# Designing a nanobody against ribonuclease P protein component 2

The target is archaeal ribonuclease P protein component 2.

Target sequence: MVKFKVKPTLKENWRYISFELLSETKISEKQIVSKILNSLLSFLGELGTSNANLWLIEYDSKTSSGIVRCSNKALTEVIASLAIITSIGGSPMTFRVLGVSGTIKKTKDKYLNRKRK

Starting nanobody, numbered sequentially rather than by an antibody scheme: EVQLVESGGGLVQAGGSLRLFCAASGFTIGPRSMAWLRQAPGKRREWVAYINKYDLTIYADSVRDRFTISRDNAKNTVSLQMNSLKPEDTAIYFCAAVGSGGIPFFPGEENFAHWGQGTQVTVSS

Co-folded model of the target and the binder:
């Protein structure tokens, strides 16, 4: 039987980026997904955006905070793509990176659970 | 049991149109990102069109402005309207769904956990 499981050495090394939005208005998950995608495409192009393998892991509109996951090789580019966003839906805002880690648990424990108390 | 079943494929003349349908059972498509991919004979499978749970869509350059992905959460279906078909569009077309756990921003074949068996589209000149 040929095994089709991905070996550990072939698995992407993920980075989880916790963030908050600094904004006068609440910003919905739909707005975040749309704006981040457009920023990635504009800044990195289709190839760079595909290689970043970016996912929205969670977003809480009450605290305006969340987690995205990317390939470790794209970390700098992803952070830059967030940093250049200055408005969503016409409302001024900025992304503030709270921290970066290799697991969801570590990211939540260090950066989001304290924030969301 | 999770299933995706494609239909609507067939033979069509160049310049013609087809509409593909994908019916999901065993899960709801509403919270998921969905895609159509295709595989031509002797070539690797490539993504064609992508739609997330907010109806944001992305298309491969080769099909932009000719193909339209849409979904109907009430019927639990995804469709692909294919217009201005060309012989190079000849392929097996697959419907695919992202697994739970987040929203990928850009479609990659490795992101999809569930796949249909495919439907053949043949475009004759």
């Amino acid at each position: 039987m040929v095994k089709f499981k991905v070996k550990p050495t072939l698995k992407e090394n993920w980075r989880y980026i916790s963030f908050e939005l600094l904004s006068e208005t609440k910003i919905s998950e739909k707005q975040i997904v749309s704006k981040i995608l457009n920023s990635l495409l504009s800044f990195l192009g289709e190839l760079g955006t595909s290689n970043a393998n970016l996912w929205l892991i969670e977003y809480d509109s009450k605290t305006s905070s969340g987690i995205v996951r990317c390939s470790n090789k794209a970390l700098t580019e992803v952070i830059a793509s967030l940093a250049i966003i200055t408005s969503i839906g016409g409302s001024p805002m900025t992304f503030r990176v709270l921290g970066v880690s290799g697991t969801i648990k570590k990211t939540k424990d260090k950066y989001l659970n304290r924030k969301r108390k | 049991e999770v299933q995706l079943v494609e239909s609507g494929g067939g033979l069509v003349q160049a310049g013609g149109s087809l509409r593909l349908f994908c019916a999901a059972s065993g899960f709801t498509i509403g919270p998921r990102s969905m895609a159509w991919l295709r595989q031509a004979p002797g070539k690797r499978r490539e993504w064609v069109a992508y739609i997330n749970k907010y109806d944001l869509t992305i298309y491969a350059d080769s099909v932009r402005d000719r193909f339209t992905i849409s979904r109907d959460n009430a019927k639990n279906t995804v469709s692909l309207q294919m217009n201005s078909l060309k012989p190079e569009d000849t392929a097996i077309y697959f419907c695919a769904a992202v697994g739970s756990g987040g929203i990928p921003f850009f479609p990659g074949e490795e992101n999809f956990a569930h796949w249909g068996q495919g439907t053949q589209v043949t475009v004759s000149s």

All structures and binding effects here are computational predictions, not measurements.

## Round 1: I58L

Binder I58, in CDR2, rests against L37 on a target helix. Changing it to leucine is predicted to strengthen binding greatly, and the variant becomes the reference, the design on which further changes build.

L58 still meets target L37, while binder F106 loses touch with target L41. Leucine branches farther from the backbone and may fit the helix more comfortably, but the contacts alone do not explain so large a gain.

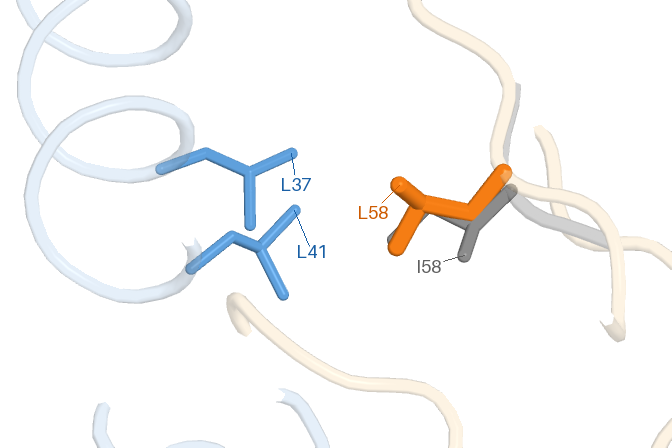
I58L beside target L37 and L41, with the old side chain in gray, the new one in orange and target residues in blue. The close-ups each come from a single predicted structure, whose polar contacts are dashed; the text follows the consensus of the predictions, so the two can differ.

## Round 2: I103S

In CDR3, binder I103 lies against target L56, and their backbones share a hydrogen bond. With serine here, computed binding drops steeply, so I103 stays.

The variant cannot be placed reliably on the target, leaving its contacts unknown. A small polar side chain probably gives up hydrophobic packing that supports the backbone pairing.

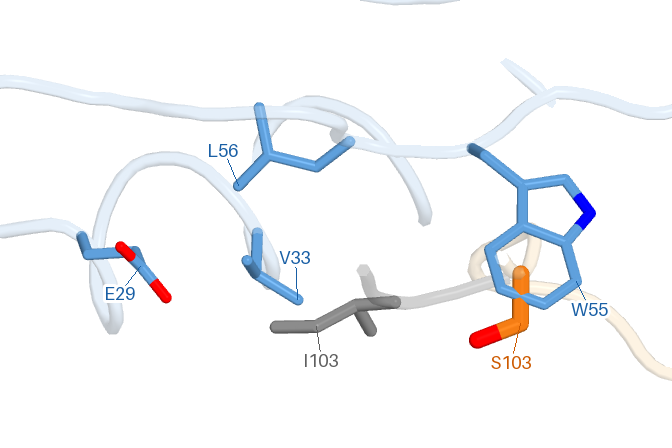
I103S overlaid on the reference pose, with target E29, V33, W55 and L56.

## Round 3: V98M + F106Y + G108K

Binder V98 touches target W55, binder F106 lies across target E46, T49 and S50, and binder G108 has no lasting contact. The combination ranks higher, and all three changes enter the reference.

Y106 keeps the ring's contacts, reaches target L41 and hydrogen-bonds to target E46. K108 bonds to the backbone of target S50 and leans on N53, whereas M98 has no stable partner. Binder E110 and N111 also gain hydrogen bonds to target N53, and binder I103 reaches target E29. The added polar contacts plausibly help, though no single change can be credited.

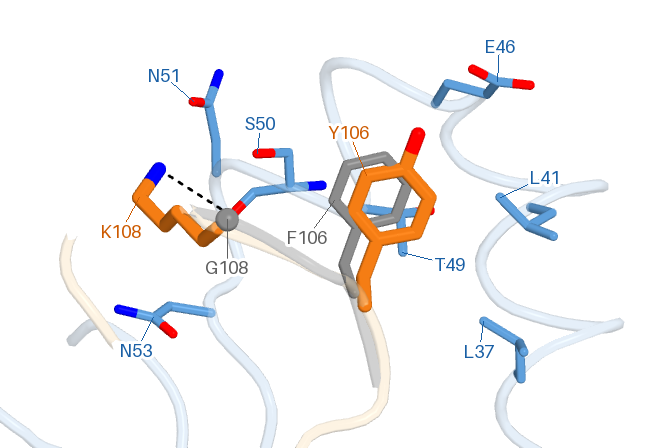
F106Y and G108K near target L41, E46, T49, S50 and N53.

## Round 4: G99A + G102A + Y106F

Binder G99 grazes target W55, binder G102 skims target W55, L56 and I57, and binder Y106 has its hydrogen bond to target E46. Predicted binding weakens sharply, and the reference stands.

F106 packs as tyrosine does but lacks the hydroxyl for that bond. A102 meets target W55, while A99 holds no contact. Binder I103 loses target E29 and V33, and binder K108 trades its bond to the target S50 backbone for one to N53. Either the missing hydroxyl or reduced loop flexibility could contribute.

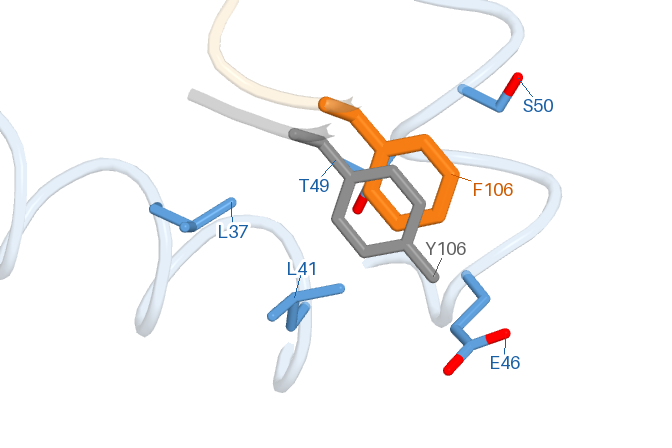
Y106F with target L37, L41, E46, T49 and S50.

## Round 5: K108R

Binder K108 hydrogen-bonds to the backbone of target S50 and rests on N53. Arginine leaves computed binding essentially level, so lysine remains.

R108 reproduces both contacts, although binder E110 loses its bond to target N53. The two long, positive hydrogen-bond donors seem interchangeable here.

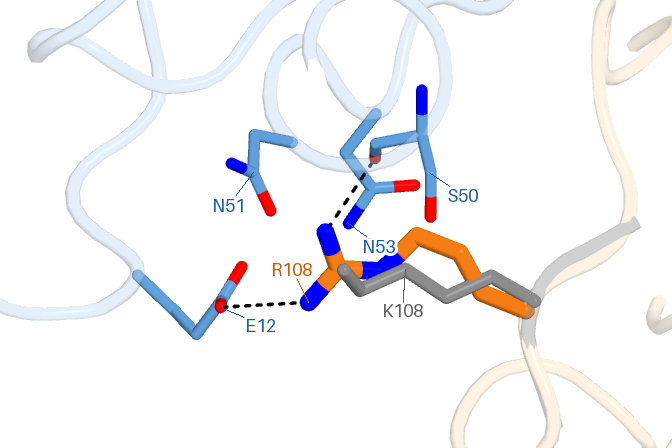
K108R near target E12, S50, N51 and N53.

## Round 6: Y54H + L56I

In CDR2, binder Y54 hydrogen-bonds to target E29 and packs against E29 and K30. The binder's L56 touches target S34 and L37. Computed binding goes up with this pair of changes, and both join the reference.

H54 preserves the tyrosine's contacts with a smaller ring. Binder I56 now meets target V33 and S34, and binder K108 slips off target N53. A closer fit along the helix is a reasonable inference, but either change could be responsible.

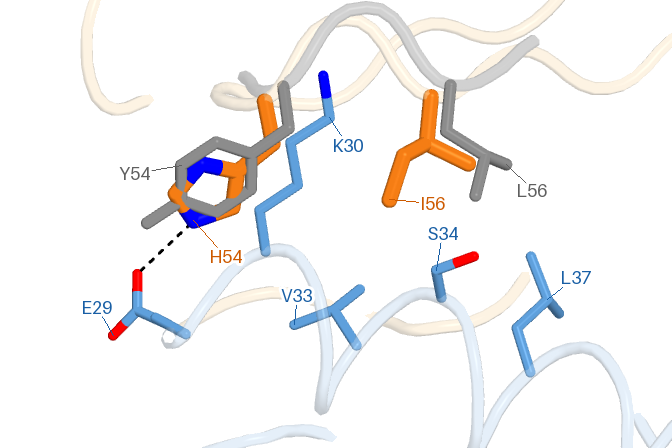
Y54H and L56I against target E29, K30, V33, S34 and L37.

## Round 7: I103L

Binder I103 now touches target E29, V33 and L56 and pairs with the L56 backbone. The leucine variant ranks about level with the reference and is not adopted.

L103 retains the backbone bond and the packing against target V33, but not the other contacts. Binder F105 also loses target L40. Considered alongside serine's result, this suggests that hydrophobic bulk matters more here than exact shape.

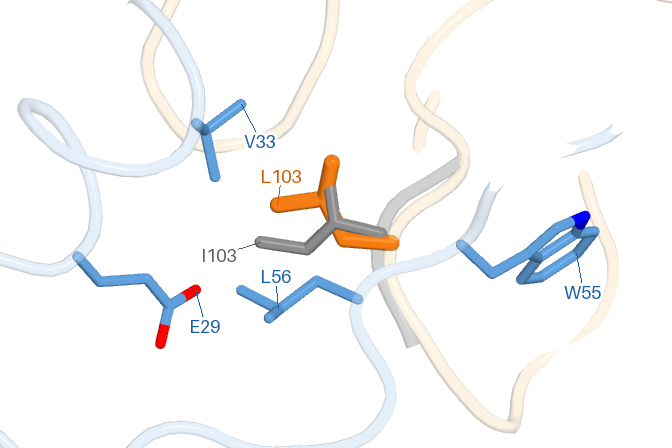
I103L with target E29, V33, W55 and L56.

## Round 8: H54Y + Y106S

Binder H54 engages target E29 and K30, while binder Y106 covers target L41, E46, T49 and S50 and bonds to E46. Together the changes are predicted to weaken binding, and neither is kept.

Y54 makes the same contacts as histidine. S106 reaches only target T49 and S50, and binder K108 regains target N53. Losing the ring and its bond is a likely cost, although the reversal at position 54 may also count.

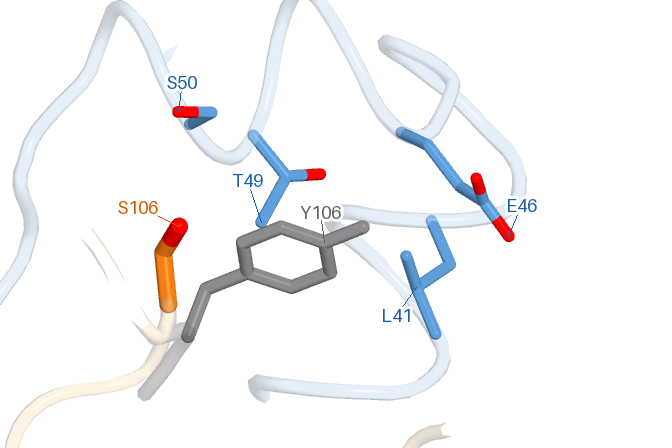
Y106S beside target L41, E46, T49 and S50.

## Round 9: Y106I

Binder Y106, spanning target L41, E46, T49 and S50, now changes alone. Isoleucine ranks far lower, so tyrosine stays.

Like serine, I106 touches only target T49 and S50. Binder I103 loses target E29 and V33, and binder F105 loses target L40, while binder M98 and K108 pick up target W55 and N53, respectively. Hydrophobicity apparently cannot replace tyrosine's reach and hydroxyl. Branching near the backbone may also disturb the loop, which could explain a larger drop than in the serine variant.

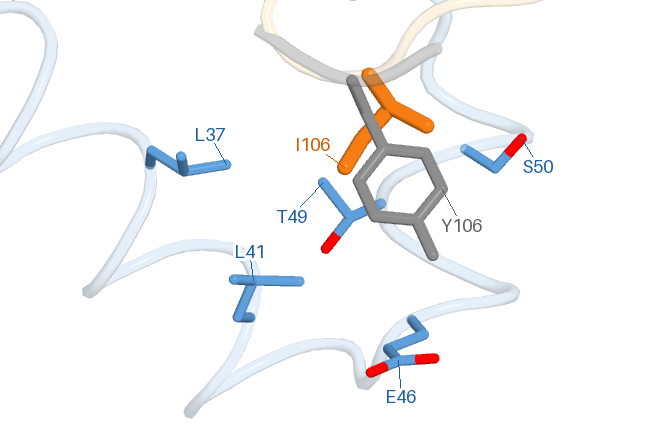
Y106I among target L37, L41, E46, T49 and S50.

## Round 10: G101S + K108N

Binder G101 just brushes target I57, and binder K108 bonds to the target S50 backbone. Computed binding hardly moves, and the reference is unchanged.

S101 only skims target W55 and I57. N108 keeps the backbone bond and adds packing and hydrogen bonding to target S50, while binder Y106 loses target L41. A positive charge at position 108 therefore seems dispensable.

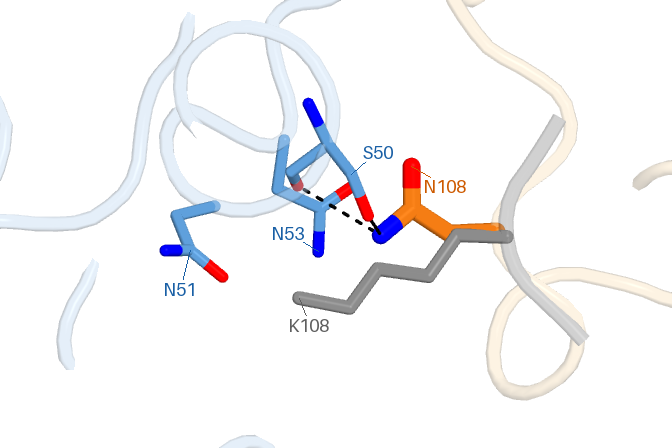
K108N with target S50, N51 and N53.

## Round 11: G101S + G102A + K108N

The previous pair returns with a change at binder G102, which lightly touches target W55, L56 and I57. This variant also ranks about even with the reference and is set aside.

A102 rests on target W55 and I57, N108 bonds to target S50 and N53, and S101 has no persistent contact. Binder M98 gains target W55, but binder I103 and Y106 lose target E29 and L41, respectively. Alanine appears tolerated at 102, which points toward G99A or Y106F as the cost in round 4.

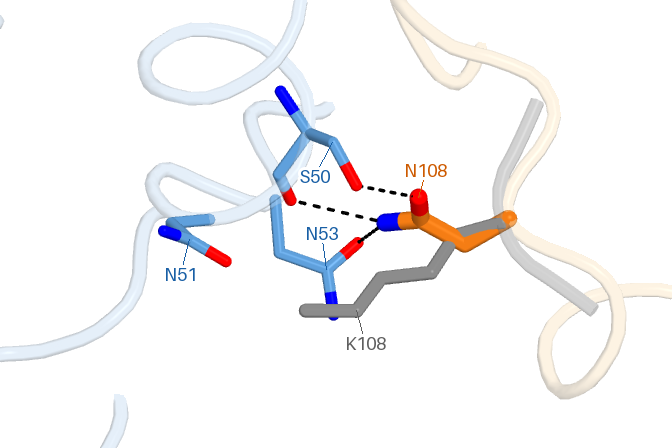
K108N in the triple variant, beside target S50, N51 and N53.

## Round 12: G102D + N111D

Binder G102 borders target W55, L56 and I57, while binder N111 bonds to target N53 and lies against W55. With aspartate at both positions, computed binding goes down, and the reference holds.

Both aspartates touch target W55, but D111 lacks the bond to N53. Binder K108 gains a bond to that residue, and binder I103 loses target E29. Aspartate cannot donate a side-chain hydrogen bond as asparagine does, and partly burying either charge may be costly.

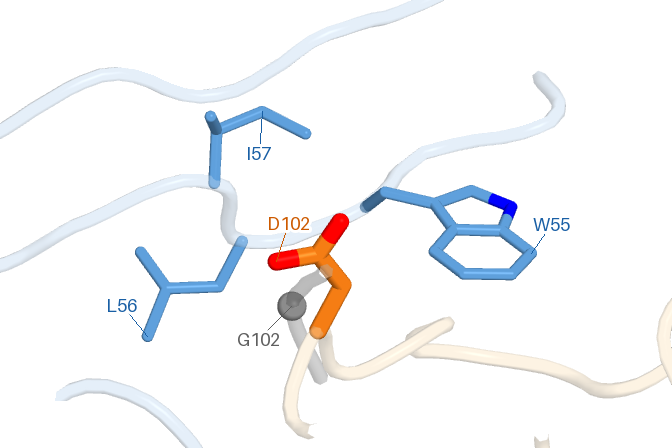
G102D next to target W55, L56 and I57.

## Round 13: H54E + L58I + F105W

Binder H54 bonds to target E29, and binder L58 touches target L37. Binder F105 nestles among target V33, I36, L37, L40, L54, W55 and L56, pairing with the L54 backbone. The variant ranks far lower and is dropped.

No dependable bound structure emerges, so explanations are tentative. Glutamate may repel target E29, tryptophan may overfill the pocket, and L58I undoes the favorable change of round 1.

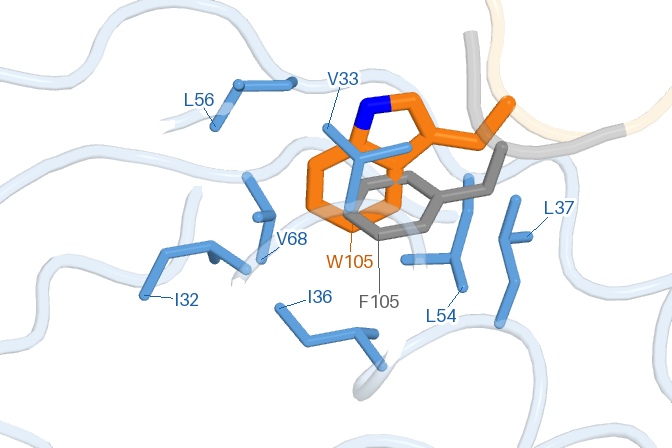
F105W with target I32, V33, I36, L37, L54, L56 and V68.

## Round 14: G101S + K108N + N111D

Binder G101 grazes target I57, binder K108 bonds to the target S50 backbone, and binder N111 engages target N53 and W55. The changes are predicted to weaken binding and are not carried forward.

D111 again keeps target W55 but loses the N53 bond. N108 bonds to target S50 and N53 without holding the S50 backbone, and S101 has no firm contact. Binder M98 gains target W55 as binder I103 loses target E29. Only N111D separates this variant from the neutral one in round 10, so it accounts for the decline, probably through the lost donor or the added charge.

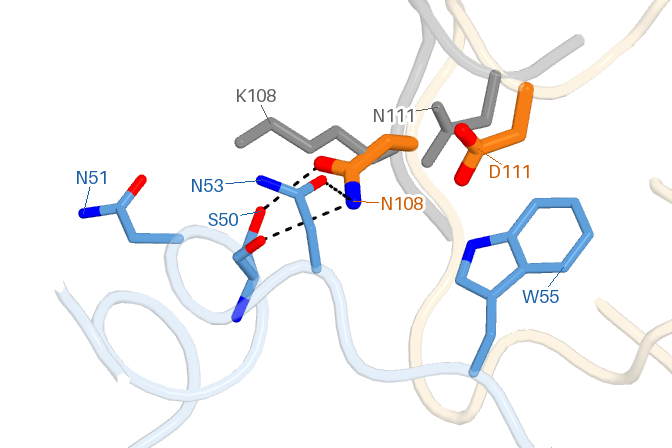
K108N and N111D near target S50, N51, N53 and W55.

## Round 15: H54R + S100Y + K108M

Binder H54 contacts target E29 and K30, binder S100 brushes target W55, and binder K108 bonds to the target S50 backbone. Computed binding falls a long way, leaving the reference in place.

The variant's placement is too uncertain to assign contacts. Methionine cannot supply lysine's hydrogen bond, and arginine or tyrosine might crowd the interface, but these effects cannot be separated.

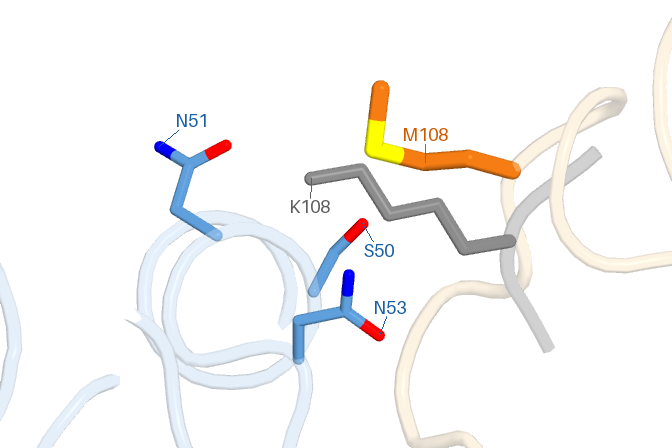
K108M superimposed on the reference pose, with target S50, N51 and N53.

## Round 16: G102A + F105L

Binder G102 skirts target W55, L56 and I57, and binder F105 fills the pocket between the target helix carrying L37 and the strand carrying W55. This pair ranks lower and is not retained.

L105 keeps the backbone bond and most pocket contacts but falls short of target L40. A102 meets target W55 and I57, binder M98 gains target W55, and binder K108 loses its bond to target S50. Since G102A is tolerated in round 11, poorer pocket filling by leucine is the likelier cause.

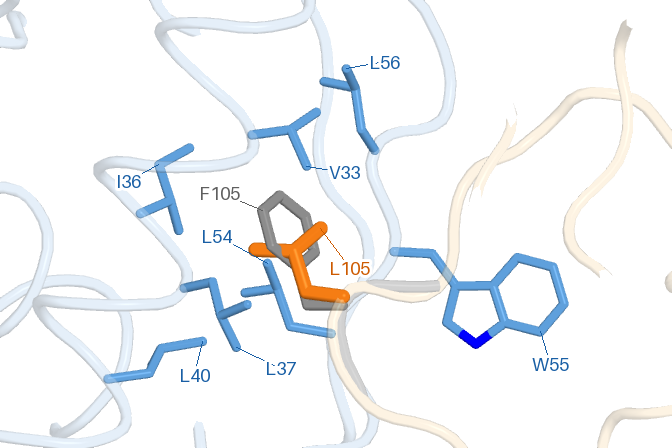
F105L among target V33, I36, L37, L40, L54, W55 and L56.

## What this target wants from a binder

The best design is the reference from round 6, carrying Y54H + L56I + I58L + V98M + F106Y + G108K. It ranks far higher than the start, and its interface is predicted with confidence.

Final sequence: EVQLVESGGGLVQAGGSLRLFCAASGFTIGPRSMAWLRQAPGKRREWVAYINKHDITLYADSVRDRFTISRDNAKNTVSLQMNSLKPEDTAIYFCAAMGSGGIPFYPKEENFAHWGQGTQVTVSS

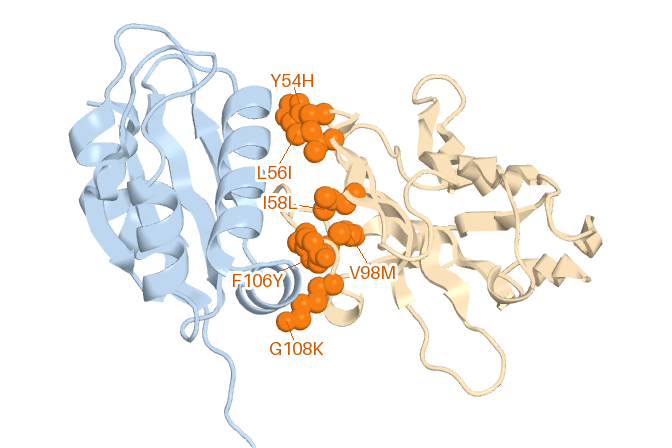
The final complex, with the target in pale blue, the binder in pale orange and side chains that differ from the start as orange spheres.

In CDR3, the predictions favor a bulky aliphatic residue at 103 and phenylalanine at 105, whose backbones pair with target L56 and L54. They favor tyrosine at 106, combining ring packing with a bond to target E46, and asparagine at 111, bonding to target N53. Position 108 accepts lysine, arginine or asparagine, each able to donate a hydrogen bond to target S50.

In CDR2, they favor leucine at 58 against target L37, the clearest single gain, and binder H54 with I56 as a pair along the same helix. Salt bridges from binder K53 and R64 to target E29 and E46, respectively, persist but are untested.

The predictions argue against serine at binder position 103, isoleucine at 106 and aspartate at 111. With less certainty, because the changes come in combinations, they also discourage other replacements of Y106 and any resizing of F105.